The target is a DUF1871 domain-containing protein from Bacteroidota.

Target sequence: MNSIIEKINCILALWNPIGVPQEIAMDEYKDYGSELFKYIDNPDLLMNCLEDILINKLELEYDLTNEIHLQDLKDVRDNIIQVCKPK

Starting binder sequence: PIELFLRFFRIARKELKSFDEQERKDVFQKFYEIGLLMMKNYPNLSDEEILEKMIELLKEIKGMSFEEIKIFLENKIEELQ

A model of the two together, with the target as the first chain:
Amino acid sequence: MNSIIEKINCILALWNPIGVPQEIAMDEYKDYGSELFKYIDNPDLLMNCLEDILINKLELEYDLTNEIHLQDLKDVRDNIIQVCKPK
Amino acid sequence: PIELFLRFFRIARKELKSFDEQERKDVFQKFYEIGLLMMKNYPNLSDEEILEKMIELLKEIKGMSFEEIKIFLENKIEELQ
């Protein structure tokens, strides 16, 4: 269980929407994986959780009309779902 | 000093929100290098004092273009080496 949450946190750190140096990225994003894991079975709720993190936790300017921002978020959602699949 | 950088980048991202992601990453990498150099050059300063110096530097770049910030921070890095 902890290794799956760690994989989710790693996806967030590699995505790095703030742009912090990679040397500190894992510490920047370490607090969000457990919450995202709660929603892995519902892609719409997972998407809402990611949007909440971007806008309210990270306080980034997420632009809903920007197709690149939206596609980036969808790609992150799909990567999180993929690492949580049983093998 | 991880907390120092986490606190700094929380403040700094608000000043650089108009820059695209790659520009922001480039500027943040330079501030990270400056923070490390300040710790090396000023070993008697607390993390809070280093953070204050970095915030003052952040204020100096207010209103600069990306290219102006790059040159300014590169000069600061050279100064500290």

All structures and binding outcomes here are computed predictions, with no affinity measurements behind them.

## Mutant 1: E21K

With E21K, in its second helix, the binder is predicted to bind better. Glu21 only grazes the target's Trp15, Asn16 and Pro17, whereas Lys21 hydrogen-bonds to the Trp15 backbone and rests against Pro17. Lysine can donate a hydrogen bond to a carbonyl oxygen and glutamate cannot, which probably explains the gain. This mutant becomes the working design.

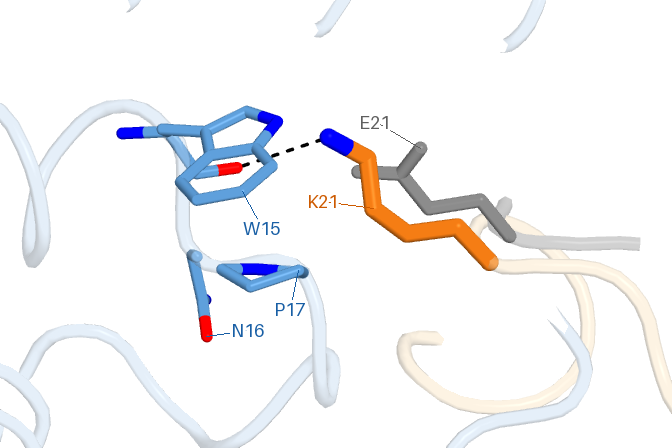
E21K beside the target's Trp15, Asn16 and Pro17, with the old side chain gray, the new one orange and target residues blue. The close-ups each come from a single predicted structure, whose polar contacts are dashed; the text counts only contacts that most of the models share.

## Mutant 2: F5Y, R10I, K17A, F28K

Combining F5Y, R10I, K17A and F28K makes binding far less likely, by the model, and no reliable pose emerges. In the working design, Phe5 lies against the target's Ile24 and Lys17 against its Glu61, while Arg10 and Phe28 make only glancing contact. A charged lysine at 28 may suit the nonpolar target loop from Ile18 to Pro21 poorly, but any of the replacements could be responsible.

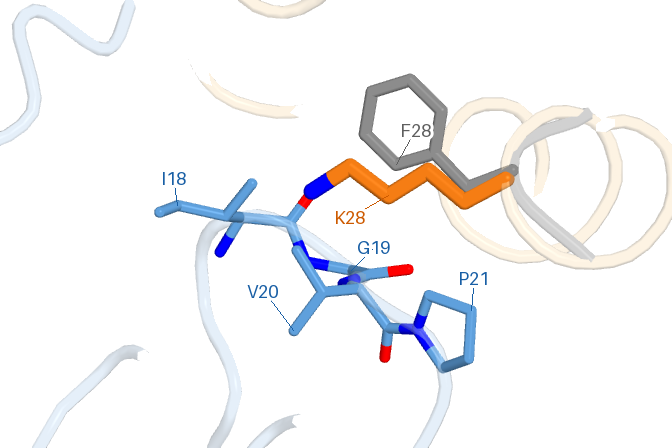
F28K, laid onto the working design's pose, near the target's Ile18, Gly19, Val20 and Pro21.

## Mutant 3: F9Y, K17H, F28L, Y32I

The set F9Y, K17H, F28L and Y32I is predicted to bind much worse. The binder's Phe9 normally covers the target's Val20, Pro21 and Ile24, and Tyr32 meets Pro21 and Glu23. Altering both rings along with Phe28 could disrupt the fit around that loop, though the model finds no dependable complex to inspect.

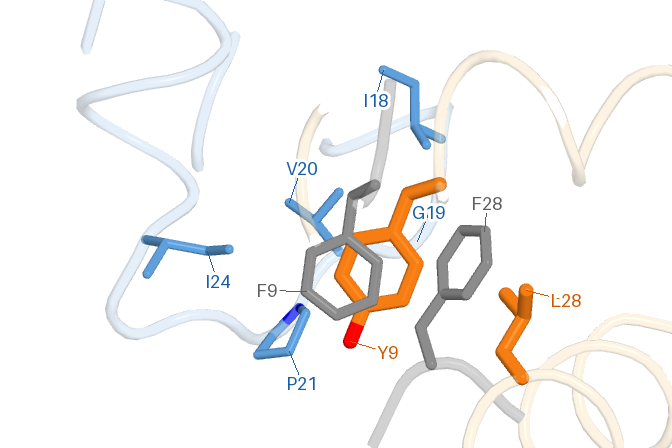
F9Y and F28L with the target's Ile18, Gly19, Val20, Pro21 and Ile24.

## Mutant 4: F5Y, S18H, K21N, R24E

F5Y, S18H, K21N and R24E together leave the binder far less likely to bind, by the model, with its placement uncertain. In the working design, Lys21 bonds to the target backbone at Trp15, and Arg24 at Pro17 and Ile18. Asparagine has less reach than lysine, and glutamate cannot stand in for arginine as a donor, so losing these bonds is a plausible cause.

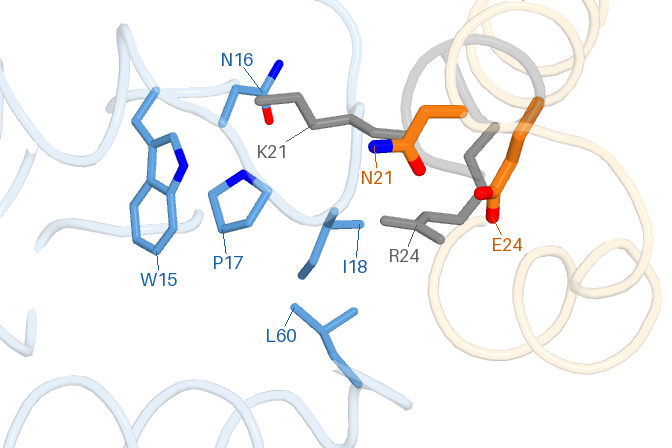
R24E and K21N near the target's Trp15, Asn16, Pro17 and Ile18.

## Mutant 5: R10K, R13I, R24V, Y32K

Predicted binding is much worse with R10K, R13I, R24V and Y32K, and no convincing pose is found. In the working design, Arg13, on the first helix, leans on the target's Ile18 and Leu58, hydrogen-bonds to the Leu58 backbone and forms a salt bridge with Glu28. Isoleucine cannot make those polar contacts, nor can valine make Arg24's, but the individual effects are not separable here.

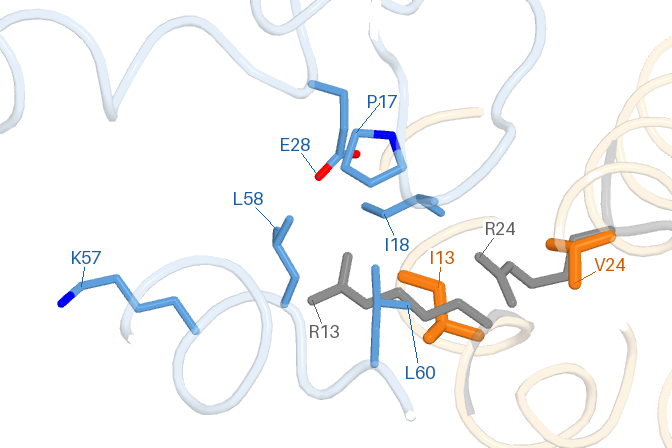
R13I and R24V, laid onto the working design's pose, near the target's Pro17, Ile18, Glu28 and Leu58.

## Mutant 6: R13W

R13W alone is predicted to bind far worse. Trp13 still touches the target's Ile18 and now reaches Leu60, but it loses both the Leu58 backbone bond and the Glu28 salt bridge. The site seems to need a flexible side chain with a positive, hydrogen-bonding tip, and hydrophobic bulk does not compensate.

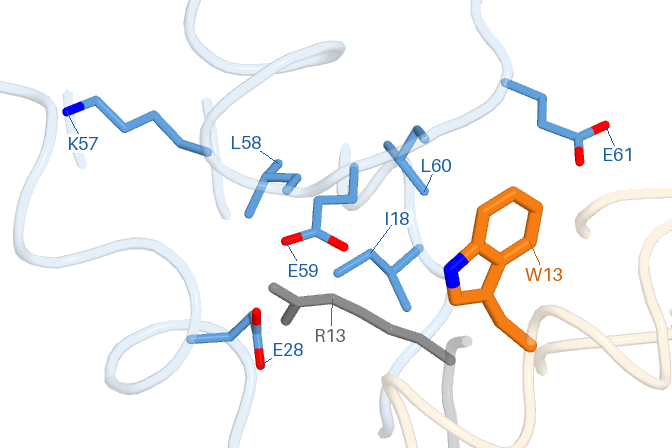
R13W among the target's Ile18, Glu28, Leu58 and Leu60.

## Mutant 7: F28M

F28M, in the second helix, is less likely to bind, by the model. Phe28 only skims the target loop from Ile18 to Pro21, while Met28 settles against Ile18 and Val20, so the contacts do not explain the decline. The ring may help support the binder's own structure.

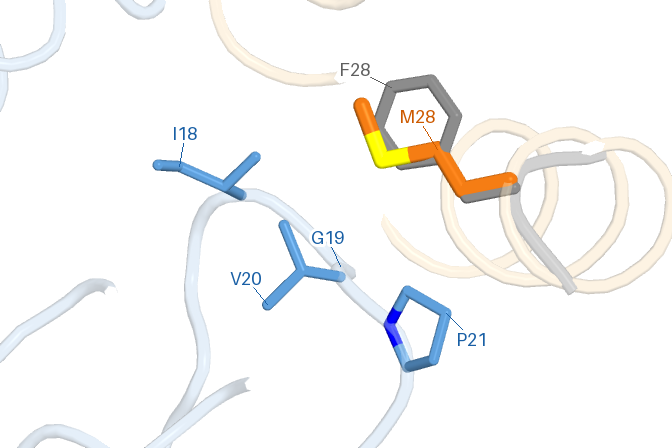
F28M beside the target's Ile18, Gly19, Val20 and Pro21.

## Mutant 8: L6P, R10H, R13W, R24I

With L6P, R10H, R13W and R24I, the prediction is for much worse binding and no trustworthy pose. R13W is already costly by itself. In addition, isoleucine cannot make Arg24's backbone bonds, and proline may distort the first helix where Leu6 meets the target's Asp27 and Glu28.

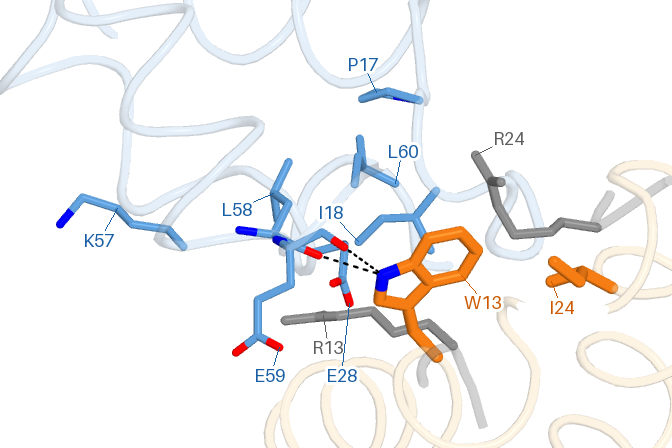
R13W and R24I near the target's Pro17, Ile18, Glu28 and Leu58.

## Mutant 9: K17R

K17R, in the loop after the first helix, leaves predicted binding about the same. Arg17 keeps lysine's contact with the target's Glu61 and adds a hydrogen bond to the Glu59 backbone. Either long, positive side chain appears to suit this acidic stretch, and the extra bond brings no clear benefit. The working design keeps Lys17.

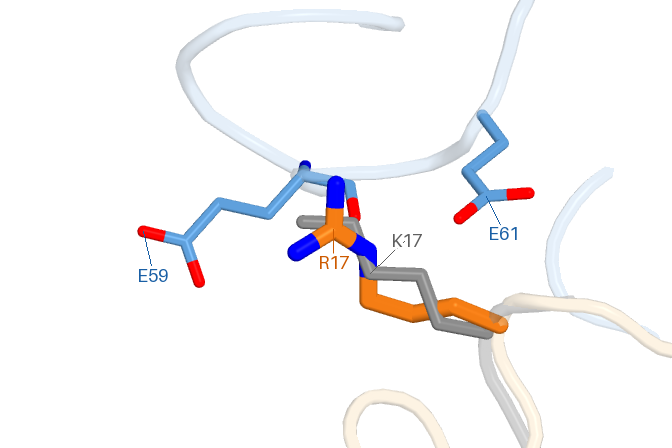
K17R next to the target's Glu59 and Glu61.

## Mutant 10: K17T, S18Y, F28W, Y32D

The model rates the combination of K17T, S18Y, F28W and Y32D far less likely to bind and cannot place it with confidence. Aspartate at 32 would remove the ring from the target's Pro21 and put a negative charge near Glu23, while threonine at 17 may fall short of Glu61. The bulkier residues at 18 and 28 could also contribute.

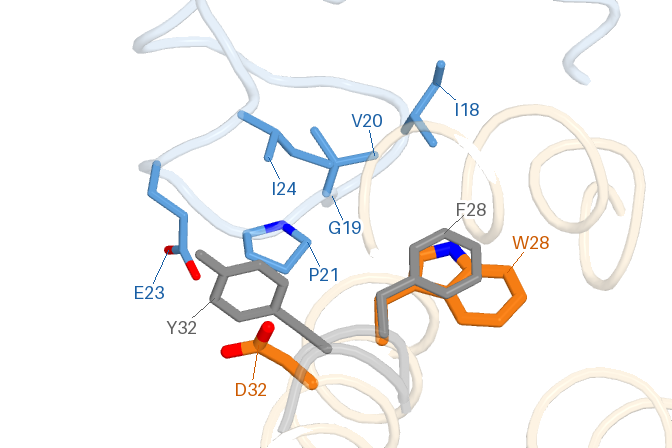
F28W and Y32D beside the target loop from Ile18 to Pro21, with Glu23 and Ile24.

## Mutant 11: R24L

R24L is predicted to bind worse. Arg24's hydrogen bonds to the target backbone at Pro17 and Ile18 disappear, and Leu24 merely brushes Ile18 and Gly19. The binder's Phe5 also loses contact with the target's Ile24, which suggests that the arginine helps seat the wider interface.

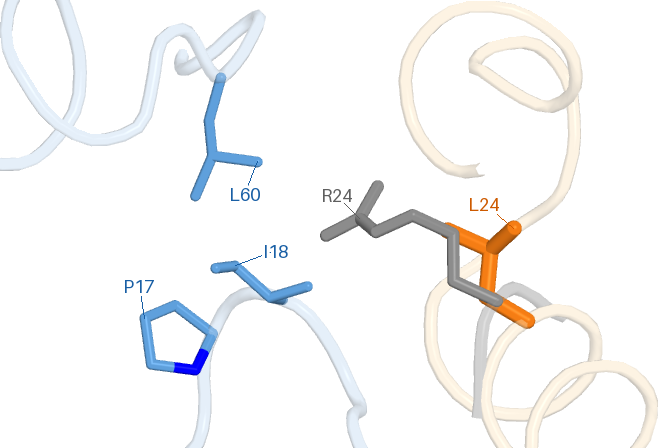
R24L near the target's Pro17, Ile18 and Leu60.

## Mutant 12: L6A, F9Y, K14E, S18F

L6A, F9Y, K14E and S18F make the binder much less likely to bind, by the model. Ala6 largely gives up leucine's contact with the target's Asp27 and Glu28, and Glu14 brings a negative charge close to Glu59; both are plausible penalties. Tyr9 keeps phenylalanine's contacts, Phe18 lies against the target's Glu61, and Phe28 engages Gly19 and Val20, yet none of this rescues the mutant.

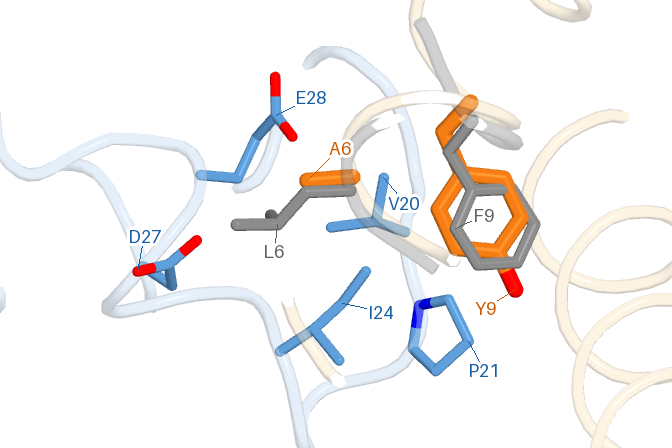
F9Y and L6A with the target's Val20, Pro21, Ile24, Asp27 and Glu28.

## Mutant 13: I2L

Predicted binding is essentially unchanged by I2L, at the start of the first helix. Ile2 rests on the target's Asp27, and Leu2 touches Ile24 as well. This end of the helix seems to accept either of these similarly sized hydrophobic side chains, and Ile2 stays.

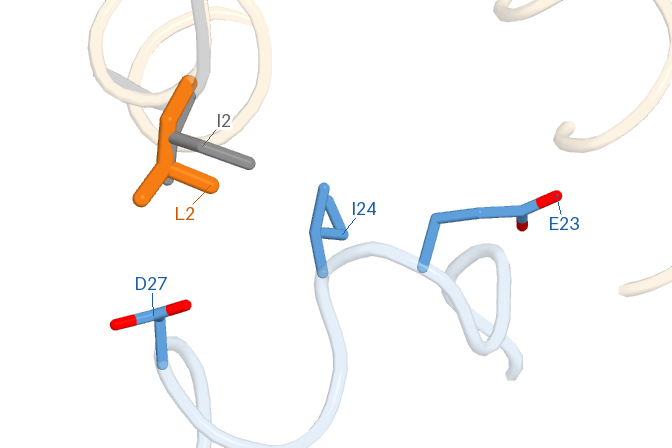
I2L beside the target's Glu23, Ile24 and Asp27.

## Mutant 14: F5N, K17R, F28Y, Y32L

The mutant carrying F5N, K17R, F28Y and Y32L is predicted to bind far worse. Small, polar Asn5 hardly reaches the target's Ile24, which Phe5 covers. Elsewhere, Arg17 and Leu32 keep their predecessors' contacts, Tyr28 sits more closely along the loop from Ile18 to Pro21, and Lys21 gains a bond to the target's Asn16 backbone. The lost hydrophobic contact at 5 is the most visible suspect, although it is not tested alone.

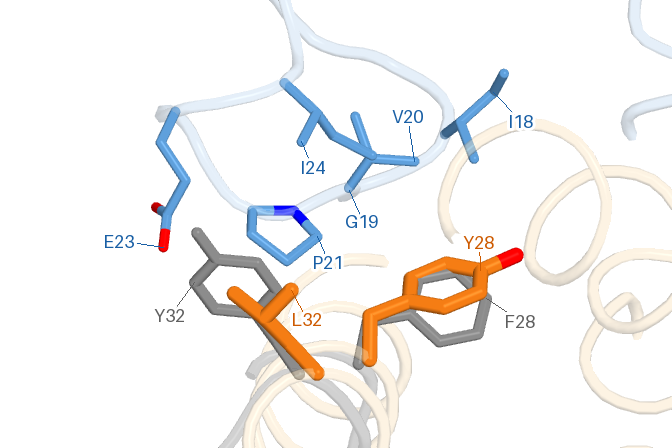
F28Y and Y32L along the target loop from Ile18 to Pro21, with Glu23 and Ile24.

## Mutant 15: L6W

By the model, L6W makes binding far less likely. Leu6 fits against the target's Asp27 and Glu28, whereas the larger Trp6 has only faint contact with them and with Ile24. Since alanine also loses this contact, the site probably favors a medium-sized side chain.

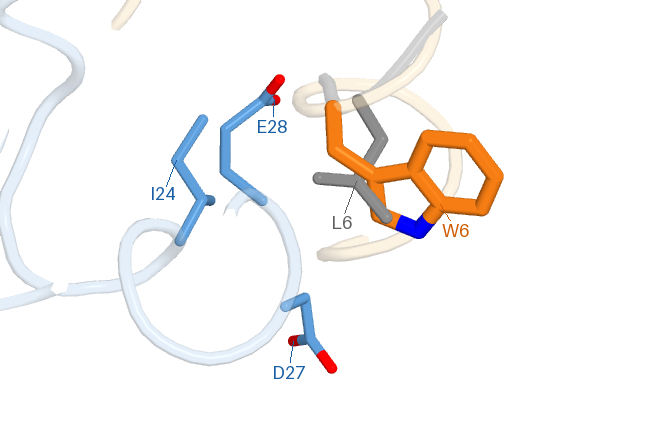
L6W near the target's Ile24, Asp27 and Glu28.

## Mutant 16: R13K, L16F, K17R, D20T

R13K, L16F, K17R and D20T together are predicted to bind better. Lys13 keeps the contact with the target's Ile18 and the Leu58 backbone bond, though it loses the Glu28 salt bridge and the packing against Leu58. Arg17 again bonds to the Glu59 backbone, and the binder's Lys25 gains contact with the target's Asn16. Positions 16 and 20 make no lasting target contact before or after, so any effect there is probably indirect.

No single replacement can take the credit, and K17R alone is neutral. All four enter the working design, in which Arg10 now forms a salt bridge with the target's Glu28.

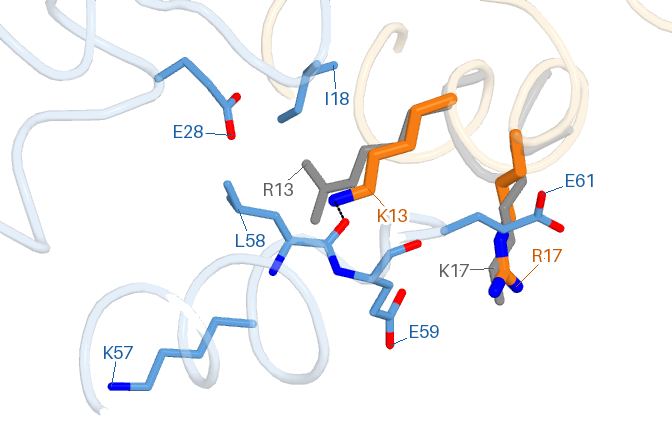
R13K and K17R with the target's Ile18, Glu28, Leu58, Glu59 and Glu61.

## Mutant 17: K25I

K25I, in the second helix, is about as likely to bind as the new working design, by the model. Ile25 retains lysine's contact with the target's Gly19 but loses Asn16, suggesting that neither that contact nor the charge matters much here. Lys25 is kept.

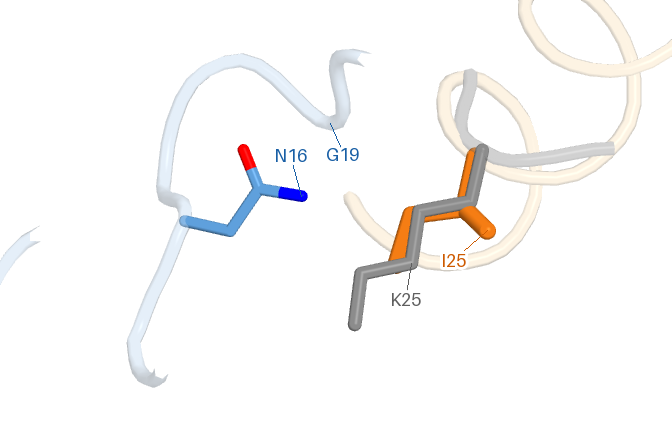
K25I beside the target's Asn16 and Gly19.

## Mutant 18: R10F, R24P, K25R, F28Q

Much worse binding is predicted for R10F, R24P, K25R and F28Q, with no credible pose. Phenylalanine cannot maintain Arg10's salt bridge to the target's Glu28. Proline cannot make Arg24's backbone bonds and may kink the second helix, while glutamine removes the ring at 28. Their separate shares are unknown.

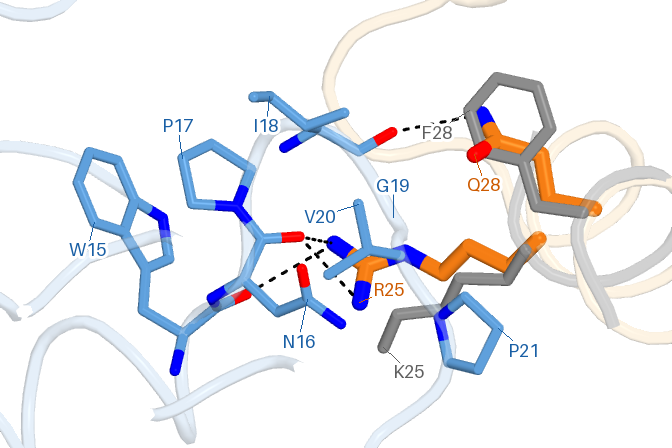
K25R and F28Q along the target stretch from Trp15 to Pro21.

## The final design

The best design is mutant 16, which carries R13K, L16F, K17R, D20T and E21K. It is predicted to bind far better than the starting binder, and its modelled interface is confident.

Final sequence: PIELFLRFFRIAKKEFRSFTKQERKDVFQKFYEIGLLMMKNYPNLSDEEILEKMIELLKEIKGMSFEEIKIFLENKIEELQ

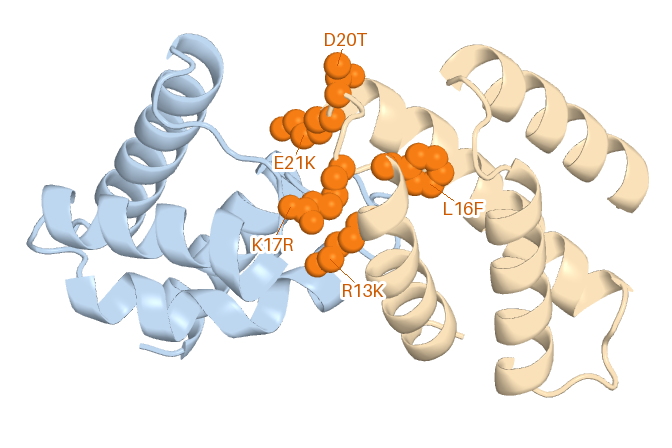
The final complex, with the target pale blue, the binder pale orange and side chains that differ from the start as orange spheres.

The predictions favor long, positive side chains that hydrogen-bond to the target's backbone: binder Lys21 to Trp15, Arg24 to Pro17 and Ile18, and lysine or arginine at 13 to Leu58. Single replacements support each of these positions. Arg10 and either lysine or arginine at 17 complement the target's acidic Glu28 and Glu61, respectively.

The favored designs also cover the target's Val20, Pro21 and Ile24 with the binder's Phe5, Phe9 and Tyr32, though the evidence for those rings comes only from combined replacements. Leucine is preferred at binder position 6, and phenylalanine at 28 despite its light contact. Positions 2 and 25 tolerate the substitutes tried.

The predictions argue against hydrophobic replacements at 13 or 24 and tryptophan at 6. Less directly, they discourage prolines within the helices and negative charges facing the target's glutamates. Extra contacts alone do not ensure better predicted binding.